The problem at this site on the target, a VOC family protein, is that it mixes two kinds of chemistry. A tryptophan and several aliphatic side chains lie among aspartates and glutamates, so a binder has to deal with greasy surface and negative charge side by side. None of the binders here has been made or tested: structures and binding effects are all computed.

Target sequence: MIGRLDEVVIDCHDAGRLAEFWLGVLGGHVVRQSHEWVALYPPHGITVSFQVVPEPKSVKNRVHLDVDVDDLEDAIEATERLGATRIGEIRWDELGGFQVMADPEGNEFCLILGATPVA

Starting nanobody: QVQLQESGGGLVQAGGSLRLSCVASGRDFSDLIIVWFRQAPGKERKFVAAIHKKSTSYAESVKGRFTISRDNAKNTVHLQMNSLKPEDTAVYYCHSIEKGTRQGYWGKGTQVTVSS

The two are predicted to dock like this:
């Protein structure tokens, strides 16, 4: 073991807006550490921070967050009201269901119900 | 532990209807995710419909024809299958998932055969 996972950092164009979206999804509180850095502290789980970078997103991310929810349809509608976009349709397997979403900056994430999907 | 028992399968003519039931025992049914899958001979098992609390989800191939519902007082989930087609012929399995665990349970299945 070399170290411990400290936080997930999401590179973005607008740290304030993206933090506001993820605050609505995860709850907790935000701390603006600078114009270019906002930290979100959920009530449960790891810190998620947002760092302003000049590069745009150009391809599908190879890392995504899974958000465990109590009701897929309610969660989809709630995250859409916050600015998310659904990608494709709900899928179900023996471990549960999931819906791929995009946050306001196009980062893919999943709303999940049941067990964590197996890669 | 959860035990699941499917019933209501059988032989029906195309355009007909069947109502499947899945009865759960062994624990409180109201928090379980219940999923219907089906498996045709020589094919992989495929999703049909799911229910959790009041939220429902359907495979595209059955939307508008199948309705999933639950009766928590009887620990039962129903699958109402209308406008049945020969391609709906399969063994239908009830599957339960407990939220927050990797525990899932399968029923033994019930055969549905739709004749042309």
């Amino acid at each position: 073991m070399i170290g411990r996972l400290d936080e997930v950092v999401i590179d973005c164009h607008d740290a304030g807006r993206l933090a506001e979206f993820w605050l609505g999804v995860l709850g907790g509180h935000v701390v603006r550490q600078s114009h270019e850095w906002v930290a979100l502290y959920p009530p449960h789980g790891i810190t998620v921070s947002f760092q302003v970078v000049p590069e745009p997103k150009s391809v599908k991310n190879r890392v995504h967050l899974d958000v465990d929810v109590d009701d897929l349809e309610d969660a989809i509608e709630a995250t859409e009201r916050l600015g998310a976009t659904r990608i494709g349709e709900i899928r179900w397997d023996e471990l549960g269901g999931f819906q791929v979403m995009a946050d306001p900056e196009g980062n893919e994430f999943c709303l999940i119900l049941g067990a964590t999907p197996v890669a | 532990q959860v035990q699941l028992q499917e019933s209501g399968g059988g032989l029906v003519q195309a355009g007909g209807s069947l109502r499947l039931s899945c009865v759960a025992s062994g624990r409180d049914f109201s928090d379980l995710i219940i999923v219907w899958f089906r498996q045709a001979p020589g094919k992989e098992r495929k999703f049909v419909a799911a229910i959790h609390k009041k939220s429902t989800s359907y495979a595209e191939s059955v939307k508008g024809r199948f309705t999933i519902s639950r009766d928590n007082a009887k620990n039962t989930v129903h699958l109402q299958m209308n406008s049945l087609k020969p391609e709906d012929t399969a063994v239908y399995y009830c599957h339960s998932i407990e939220k927050g665990t990797r525990q899932g349970y399968w029923g033994k299945g019930t055969q549905v055969t739709v004749s042309s």

Numbering runs sequentially along each chain, not by an antibody scheme. At the start, binder Ile33, Val35, Phe47, Ala50 and Ser57 surround target Trp92. Binder His52 and Ser55 meet target Asp70 and Asp71, while binder Lys99 pairs with target Asp68 and Asp70. Each variant is made from, and compared with, the best design so far, called the parent sequence.

## Variant 1: positions 50, 97 and 102

In this model, alanine 50 to glycine, isoleucine 97 to lysine and arginine 102 to alanine appear to leave the binder far worse at binding the target. In the parent, Ala50 in CDR2 rests on target Trp92, Ile97 in CDR3 lies against target Glu94 and Leu95, and Arg102 grazes target Thr116. The variant cannot be placed reliably, so lost hydrophobic packing is only a guess at the cause.

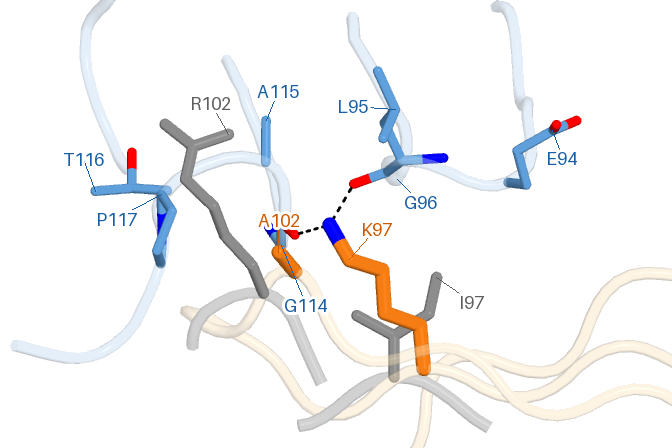
Isoleucine 97 to lysine and arginine 102 to alanine, with old side chains gray, new ones orange, and target residues including Glu94, Leu95 and Thr116 blue. The close-ups each come from a single predicted structure, whose polar contacts are dashed; only those that persist from model to model count as bonds in the text.

## Variant 2: positions 53, 56 and 100

Flagging lysine 53 to alanine, threonine 56 to serine and glycine 100 to methionine: predicted binding is probably indistinguishable from the parent sequence, which stays. Binder Ala53 picks up contact with target Asp71, Ser56 still only brushes target Glu73, and Met100 finds no lasting partner. Binder His52 gains packing, but it and Ser57 lose hydrogen bonds, so the changes may cancel.

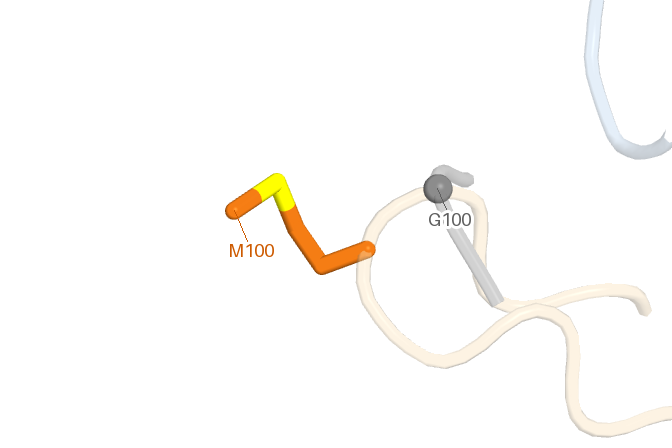
Glycine 100 to methionine, with no target residue near enough to draw.

## Variant 3: positions 57 and 97

Predicted affinity for the variant with serine 57 to aspartate and isoleucine 97 to leucine stays about the same. Binder Asp57 preserves the hydrogen bond to target Trp92 and reaches Ile90, while binder Leu97 trades target Glu94 for Gly114. Elsewhere, binder Gly100 gains a backbone hydrogen bond, but His95 loses its bond to target Glu94 and Ile33 leaves target Trp92. Neither mutation is kept.

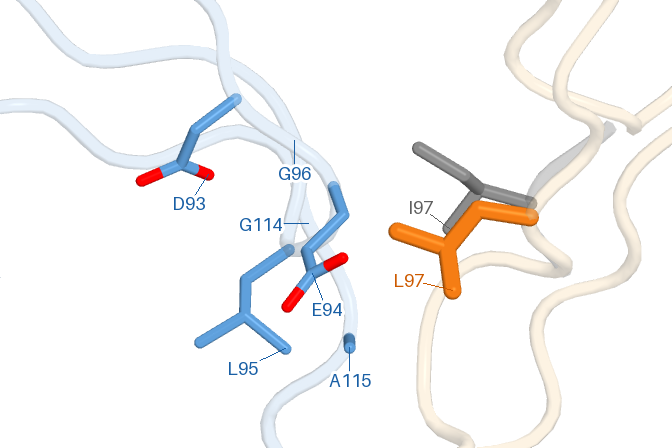
Isoleucine 97 to leucine beside target Glu94, Leu95 and Gly114.

## Variant 4: positions 50 and 99

Carrying alanine 50 to tyrosine and lysine 99 to tyrosine, the binder is predicted to be severely impaired relative to the parent sequence. No dependable complex emerges. Tyrosine cannot replace the salt bridges from binder Lys99 to target Asp68 and Asp70, and a ring at binder position 50 may crowd target Trp92. Either could be responsible.

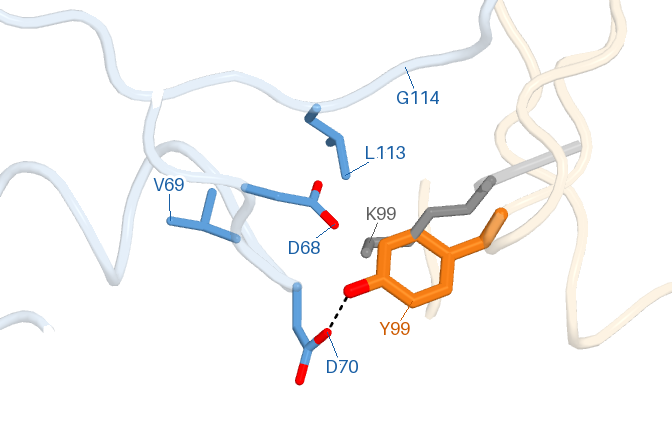
Lysine 99 to tyrosine beside target Asp68, Asp70 and Leu113.

## Variant 5: positions 55 and 99

With serine 55 to asparagine and lysine 99 to phenylalanine, the binder may well bind less avidly, the prediction suggests. Again the binding geometry is unresolved. The charge facing target Asp68 and Asp70 is gone, which is a plausible cause, but so is the serine that hydrogen-bonds to target Asp71.

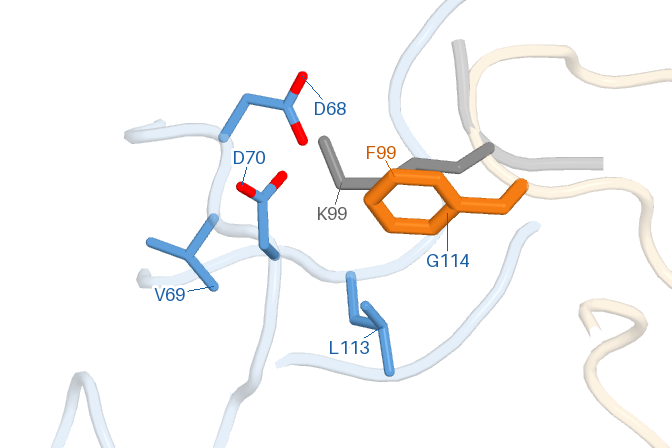
Lysine 99 to phenylalanine beside target Asp68, Val69 and Asp70.

## Variant 6: positions 33 and 55

In this model, isoleucine 33 to valine and serine 55 to valine appear to weaken binding. Val33 in CDR1 still touches target Trp92 and Leu113, but binder Val55 has no hydroxyl for target Asp71 and sits against Glu73 instead. The binder shifts, forming a salt bridge from its Lys53 to target Asp71 while losing other contacts to target Asp70, Trp92 and Leu95. The starting design remains the parent.

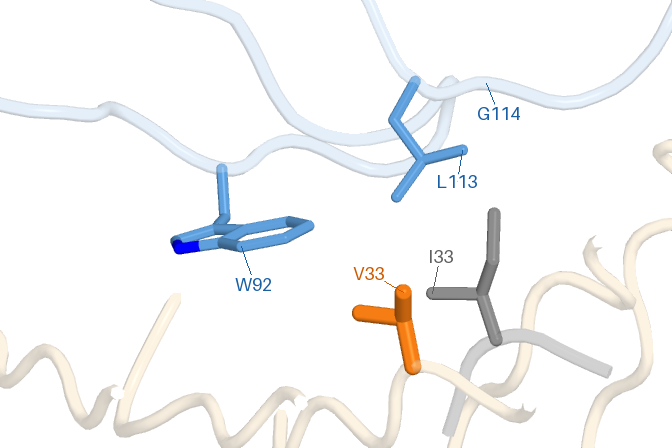
Isoleucine 33 to valine beside target Trp92, Leu113 and Gly114.

## Variant 7: position 52

Flagging histidine 52 to tyrosine: probably tighter than the parent sequence, by prediction. This CDR2 residue gives up a hydrogen bond to the backbone of target Asp70 and lies against that residue instead, still touching target Leu113. The larger ring may cover the surface well enough to outweigh the lost bond. Tyr52 is carried forward.

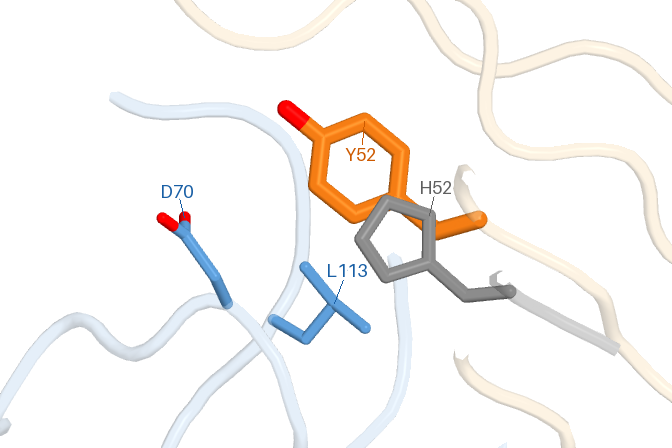
Histidine 52 to tyrosine beside target Asp70 and Leu113.

## Variant 8: position 55

Predicted affinity for the serine 55 to lysine variant goes down. The lysine replaces a hydrogen bond to target Asp71 with salt bridges to Asp71 and Asp74. That looks attractive, so the contacts don't explain the result, although desolvating and ordering a long charged side chain can cost as much as ion pairing returns.

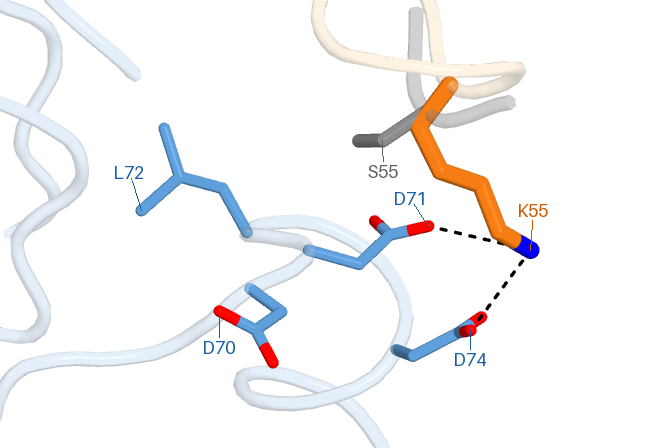
Serine 55 to lysine beside target Asp70, Asp71 and Asp74.

## Variant 9: positions 50, 52 and 55

Carrying alanine 50 to threonine, tyrosine 52 to aspartate and serine 55 to asparagine, the binder is greatly impaired in modelled binding. There is no trustworthy structure to inspect. Binder Asp52 would swap the ring on target Leu113 for a negative charge near target Asp70, which seems unfavorable, but the mutations facing target Trp92 and Asp71 could contribute too.

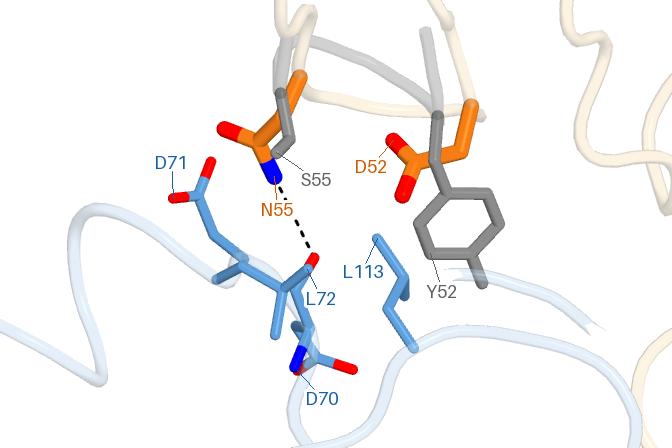
Serine 55 to asparagine and tyrosine 52 to aspartate beside target Asp70, Asp71 and Leu113.

## Variant 10: positions 57 and 99

With serine 57 to tyrosine and lysine 99 to arginine, the binder is expected to bind more avidly. Where binder Ser57 reaches only target Trp92, the tyrosine spans target Leu72, Ile90, Trp92 and Leu113 and hydrogen-bonds to the Leu72 backbone. Binder Arg99 retains the salt bridges to target Asp68 and Asp70 and bonds to the backbone of Val69. Binder Tyr52 and Ser55 lose some packing. Both mutations join the parent sequence, and their contributions can't be separated here.

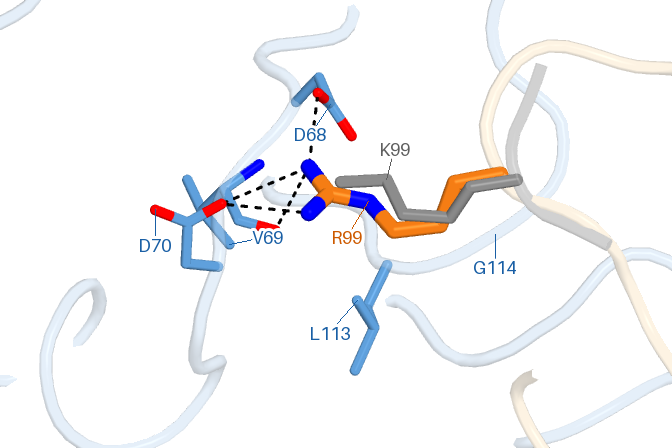
Lysine 99 to arginine beside target Asp68, Val69, Asp70 and Leu113.

## Variant 11: positions 50, 52 and 57

In this model, alanine 50 to serine, tyrosine 52 to phenylalanine and tyrosine 57 to histidine appear to leave the binder worse at binding. Binder Ser50 and Phe52 keep their predecessors' contacts. His57 finds a hydrogen bond to target Glu73 but lets go of target Leu72 and Leu113. That reduced coverage is the likeliest cause, though it isn't isolated.

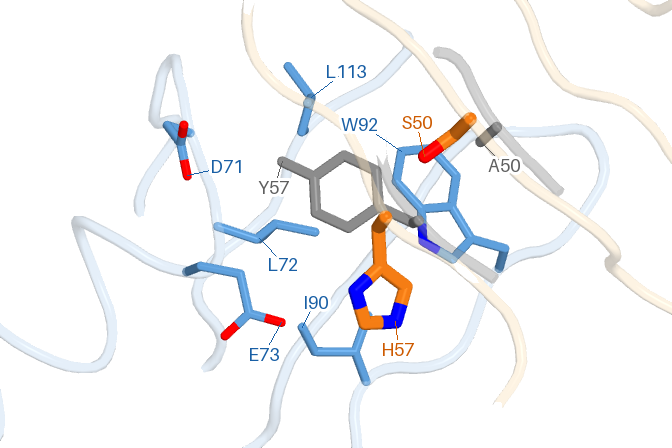
Tyrosine 57 to histidine and alanine 50 to serine beside target Leu72, Glu73, Ile90 and Trp92.

## Variant 12: position 55

Flagging serine 55 to lysine, now alongside Tyr57 and Arg99: computed binding is probably no different from the parent sequence. The salt bridges to target Asp71 and Asp74 return, and binder Tyr57 adds a hydrogen bond to Asp71. This mutation's cost seems to depend on its surroundings, but it helps in neither background, and Ser55 stays.

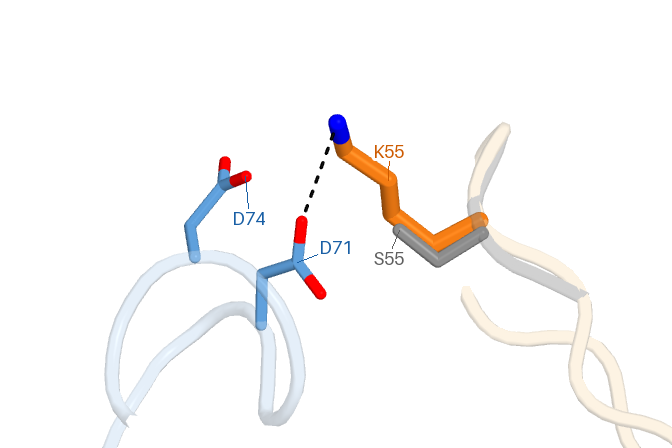
Serine 55 to lysine beside target Asp71 and Asp74.

## Variant 13: positions 100, 101 and 104

Predicted affinity for the variant with glycine 100 to arginine, threonine 101 to leucine and glycine 104 to valine goes up. Direct contacts explain little: binder Arg100 skims target Thr116, Val104 skims target Glu94, and Leu101 has no consistent partner. The unchanged binder Arg102 does gain contact with target Ala115. Replacing glycines may stiffen CDR3, and extra positive charge may suit the acidic site. All three mutations are carried forward.

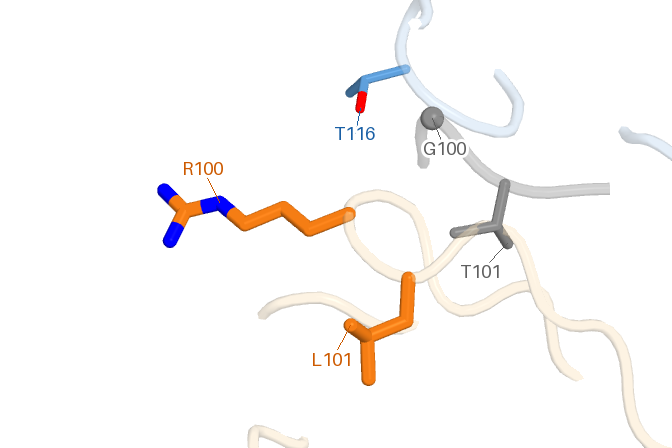
Glycine 100 to arginine and threonine 101 to leucine near target Thr116, with the old binder overlaid on the new pose.

## Variant 14: position 33

Carrying isoleucine 33 to threonine, the binder is predicted to be heavily impaired relative to the parent sequence. Binder Ile33 contacts target Trp92, Leu113 and Gly114, whereas threonine hardly reaches Trp92. Binder Tyr57, Ile97 and Arg99 lose contacts as well. This single mutation suggests that nonpolar bulk here supports the surrounding interface.

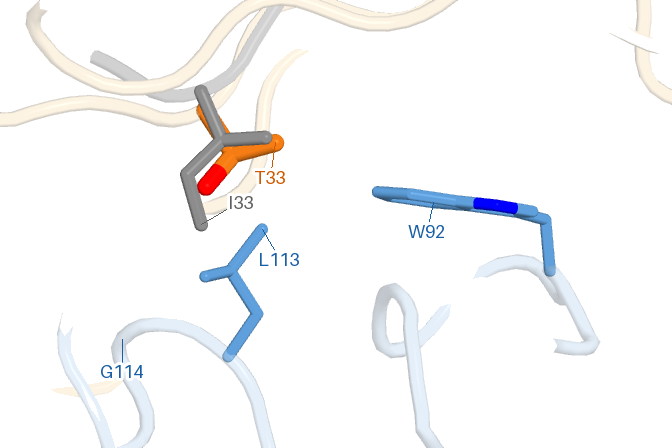
Isoleucine 33 to threonine beside target Trp92, Leu113 and Gly114.

## Variant 15: positions 33 and 102

With isoleucine 33 to arginine and arginine 102 to glycine, the modelled binder may well bind far less avidly. Binder Arg33 holds only target Leu113, and Gly102 abandons the arginine's contacts with target Ala115, Val118 and the Thr116 backbone. The binder moves, and its Lys53 pairs with target Asp70 while its Arg99 loses target Asp68. A charge on the hydrophobic patch and the missing loop contacts could each hurt.

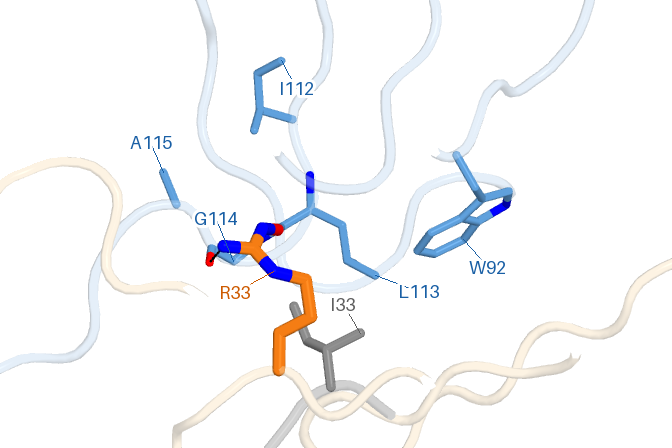
Isoleucine 33 to arginine beside target Trp92, Leu113 and Gly114.

## Variant 16: position 57

In this model, tyrosine 57 to arginine appears to make binding far worse. The arginine forms a salt bridge with target Glu73 and keeps Ile90, but loses Leu72, Trp92 and Leu113, along with the backbone hydrogen bond. An ion pair seems a poor substitute for the ring's hydrophobic coverage.

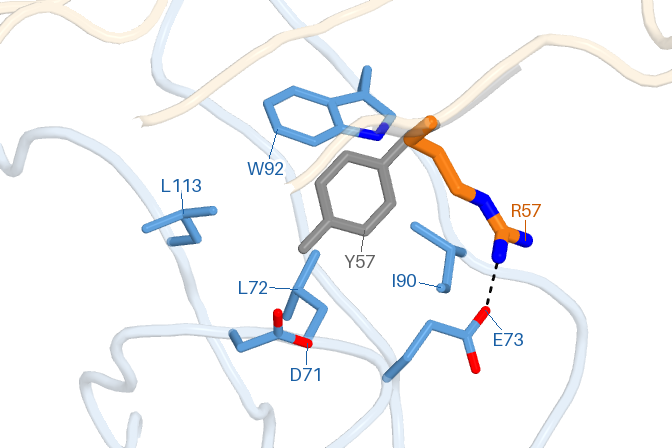
Tyrosine 57 to arginine beside target Leu72, Glu73, Ile90 and Trp92.

## Variant 17: positions 57, 99 and 102

Flagging tyrosine 57 to isoleucine, arginine 99 to threonine and arginine 102 to asparagine: probably much looser than the parent sequence, as modelled. Binder Ile57 touches only target Leu72 and Trp92. Thr99 meets target Gly114 but loses the salt bridges and hydrogen bonds, and Asn102 retains only target Ala115. With so much removed together, no single mutation can take the blame.

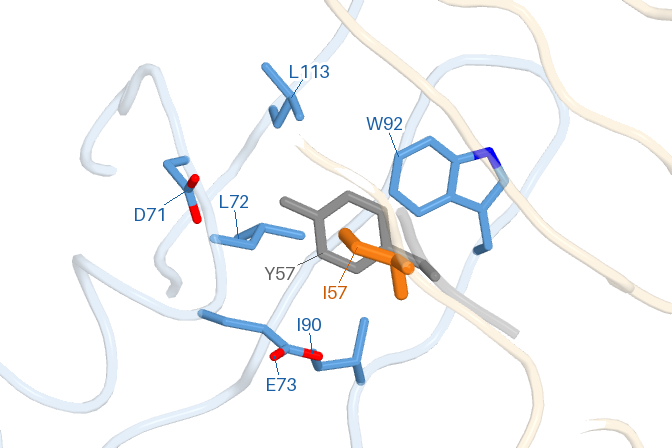
Tyrosine 57 to isoleucine beside target Leu72, Ile90, Trp92 and Leu113.

## Variant 18: positions 35, 55 and 100

Predicted affinity for the variant with valine 35 to leucine, serine 55 to valine and arginine 100 to glycine drops. Binder Leu35 stays on target Trp92, but binder Ile33 comes off it, perhaps through crowding. Val55 touches target Asp71 without the serine's hydrogen bond. Binder Gly100 gains a main-chain hydrogen bond with target Gly114, apparently too little to compensate.

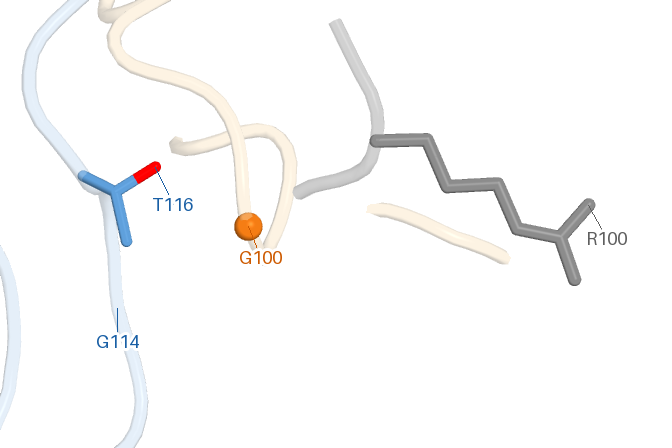
Arginine 100 to glycine near target Gly114 and Thr116, with the old binder overlaid on the new pose.

## Variant 19: position 52

Carrying tyrosine 52 to valine, the binder is sharply impaired in predicted binding relative to the parent sequence. Valine still touches target Leu113 and even adds Trp92, so the contacts alone don't account for the loss. A broad, flat ring may fill this space in a way that a short branched side chain cannot.

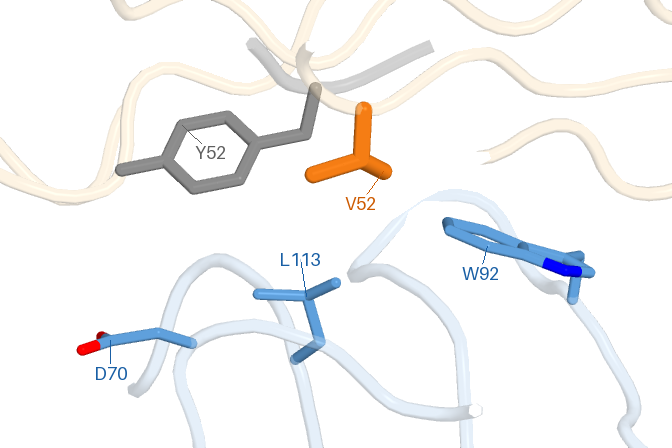
Tyrosine 52 to valine beside target Asp70, Trp92 and Leu113.

## What this target wants

The best design is variant 13, predicted to bind far better than the start, with a confidently modelled interface. It carries histidine 52 to tyrosine, serine 57 to tyrosine, lysine 99 to arginine, glycine 100 to arginine, threonine 101 to leucine and glycine 104 to valine.

Final sequence: QVQLQESGGGLVQAGGSLRLSCVASGRDFSDLIIVWFRQAPGKERKFVAAIYKKSTYYAESVKGRFTISRDNAKNTVHLQMNSLKPEDTAVYYCHSIERRLRQVYWGKGTQVTVSS

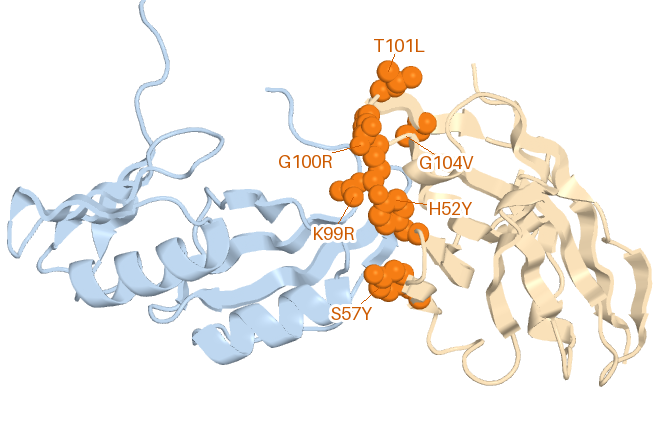
The final complex, with the target pale blue, the binder pale orange, and side chains that differ from the start as orange spheres.

The predictions favor thorough hydrophobic coverage of target Trp92 and Leu113. The clearest evidence, from single mutations, is for binder Ile33, Tyr52 and Tyr57: a bulky aliphatic side chain and two aromatic rings, the last also bonding to the backbone of target Leu72. Binder Val35, Phe47 and Ala50 complete the enclosure of the tryptophan. Every variant replacing Ala50 fares worse, though always with other mutations present.

At target Asp68 and Asp70, the predictions favor a long positive side chain at binder position 99, with arginine in the best design. Binder Arg102 lies along the target loop from Ala115 to Val118, and nothing tried beats a small hydroxyl at binder position 55. The evidence for binder positions 99 and 102 comes from combined mutations, and Arg100, Leu101 and Val104 are likewise favored only as a set.

The predictions argue against polar or charged residues at binder position 33, giving up the rings at 52 or 57, and removing the charge at 99. They also give no reason to chase every carboxylate: new salt bridges from binder positions 55 and 57 bring no gain, and the one that replaces aromatic packing comes with a large predicted loss.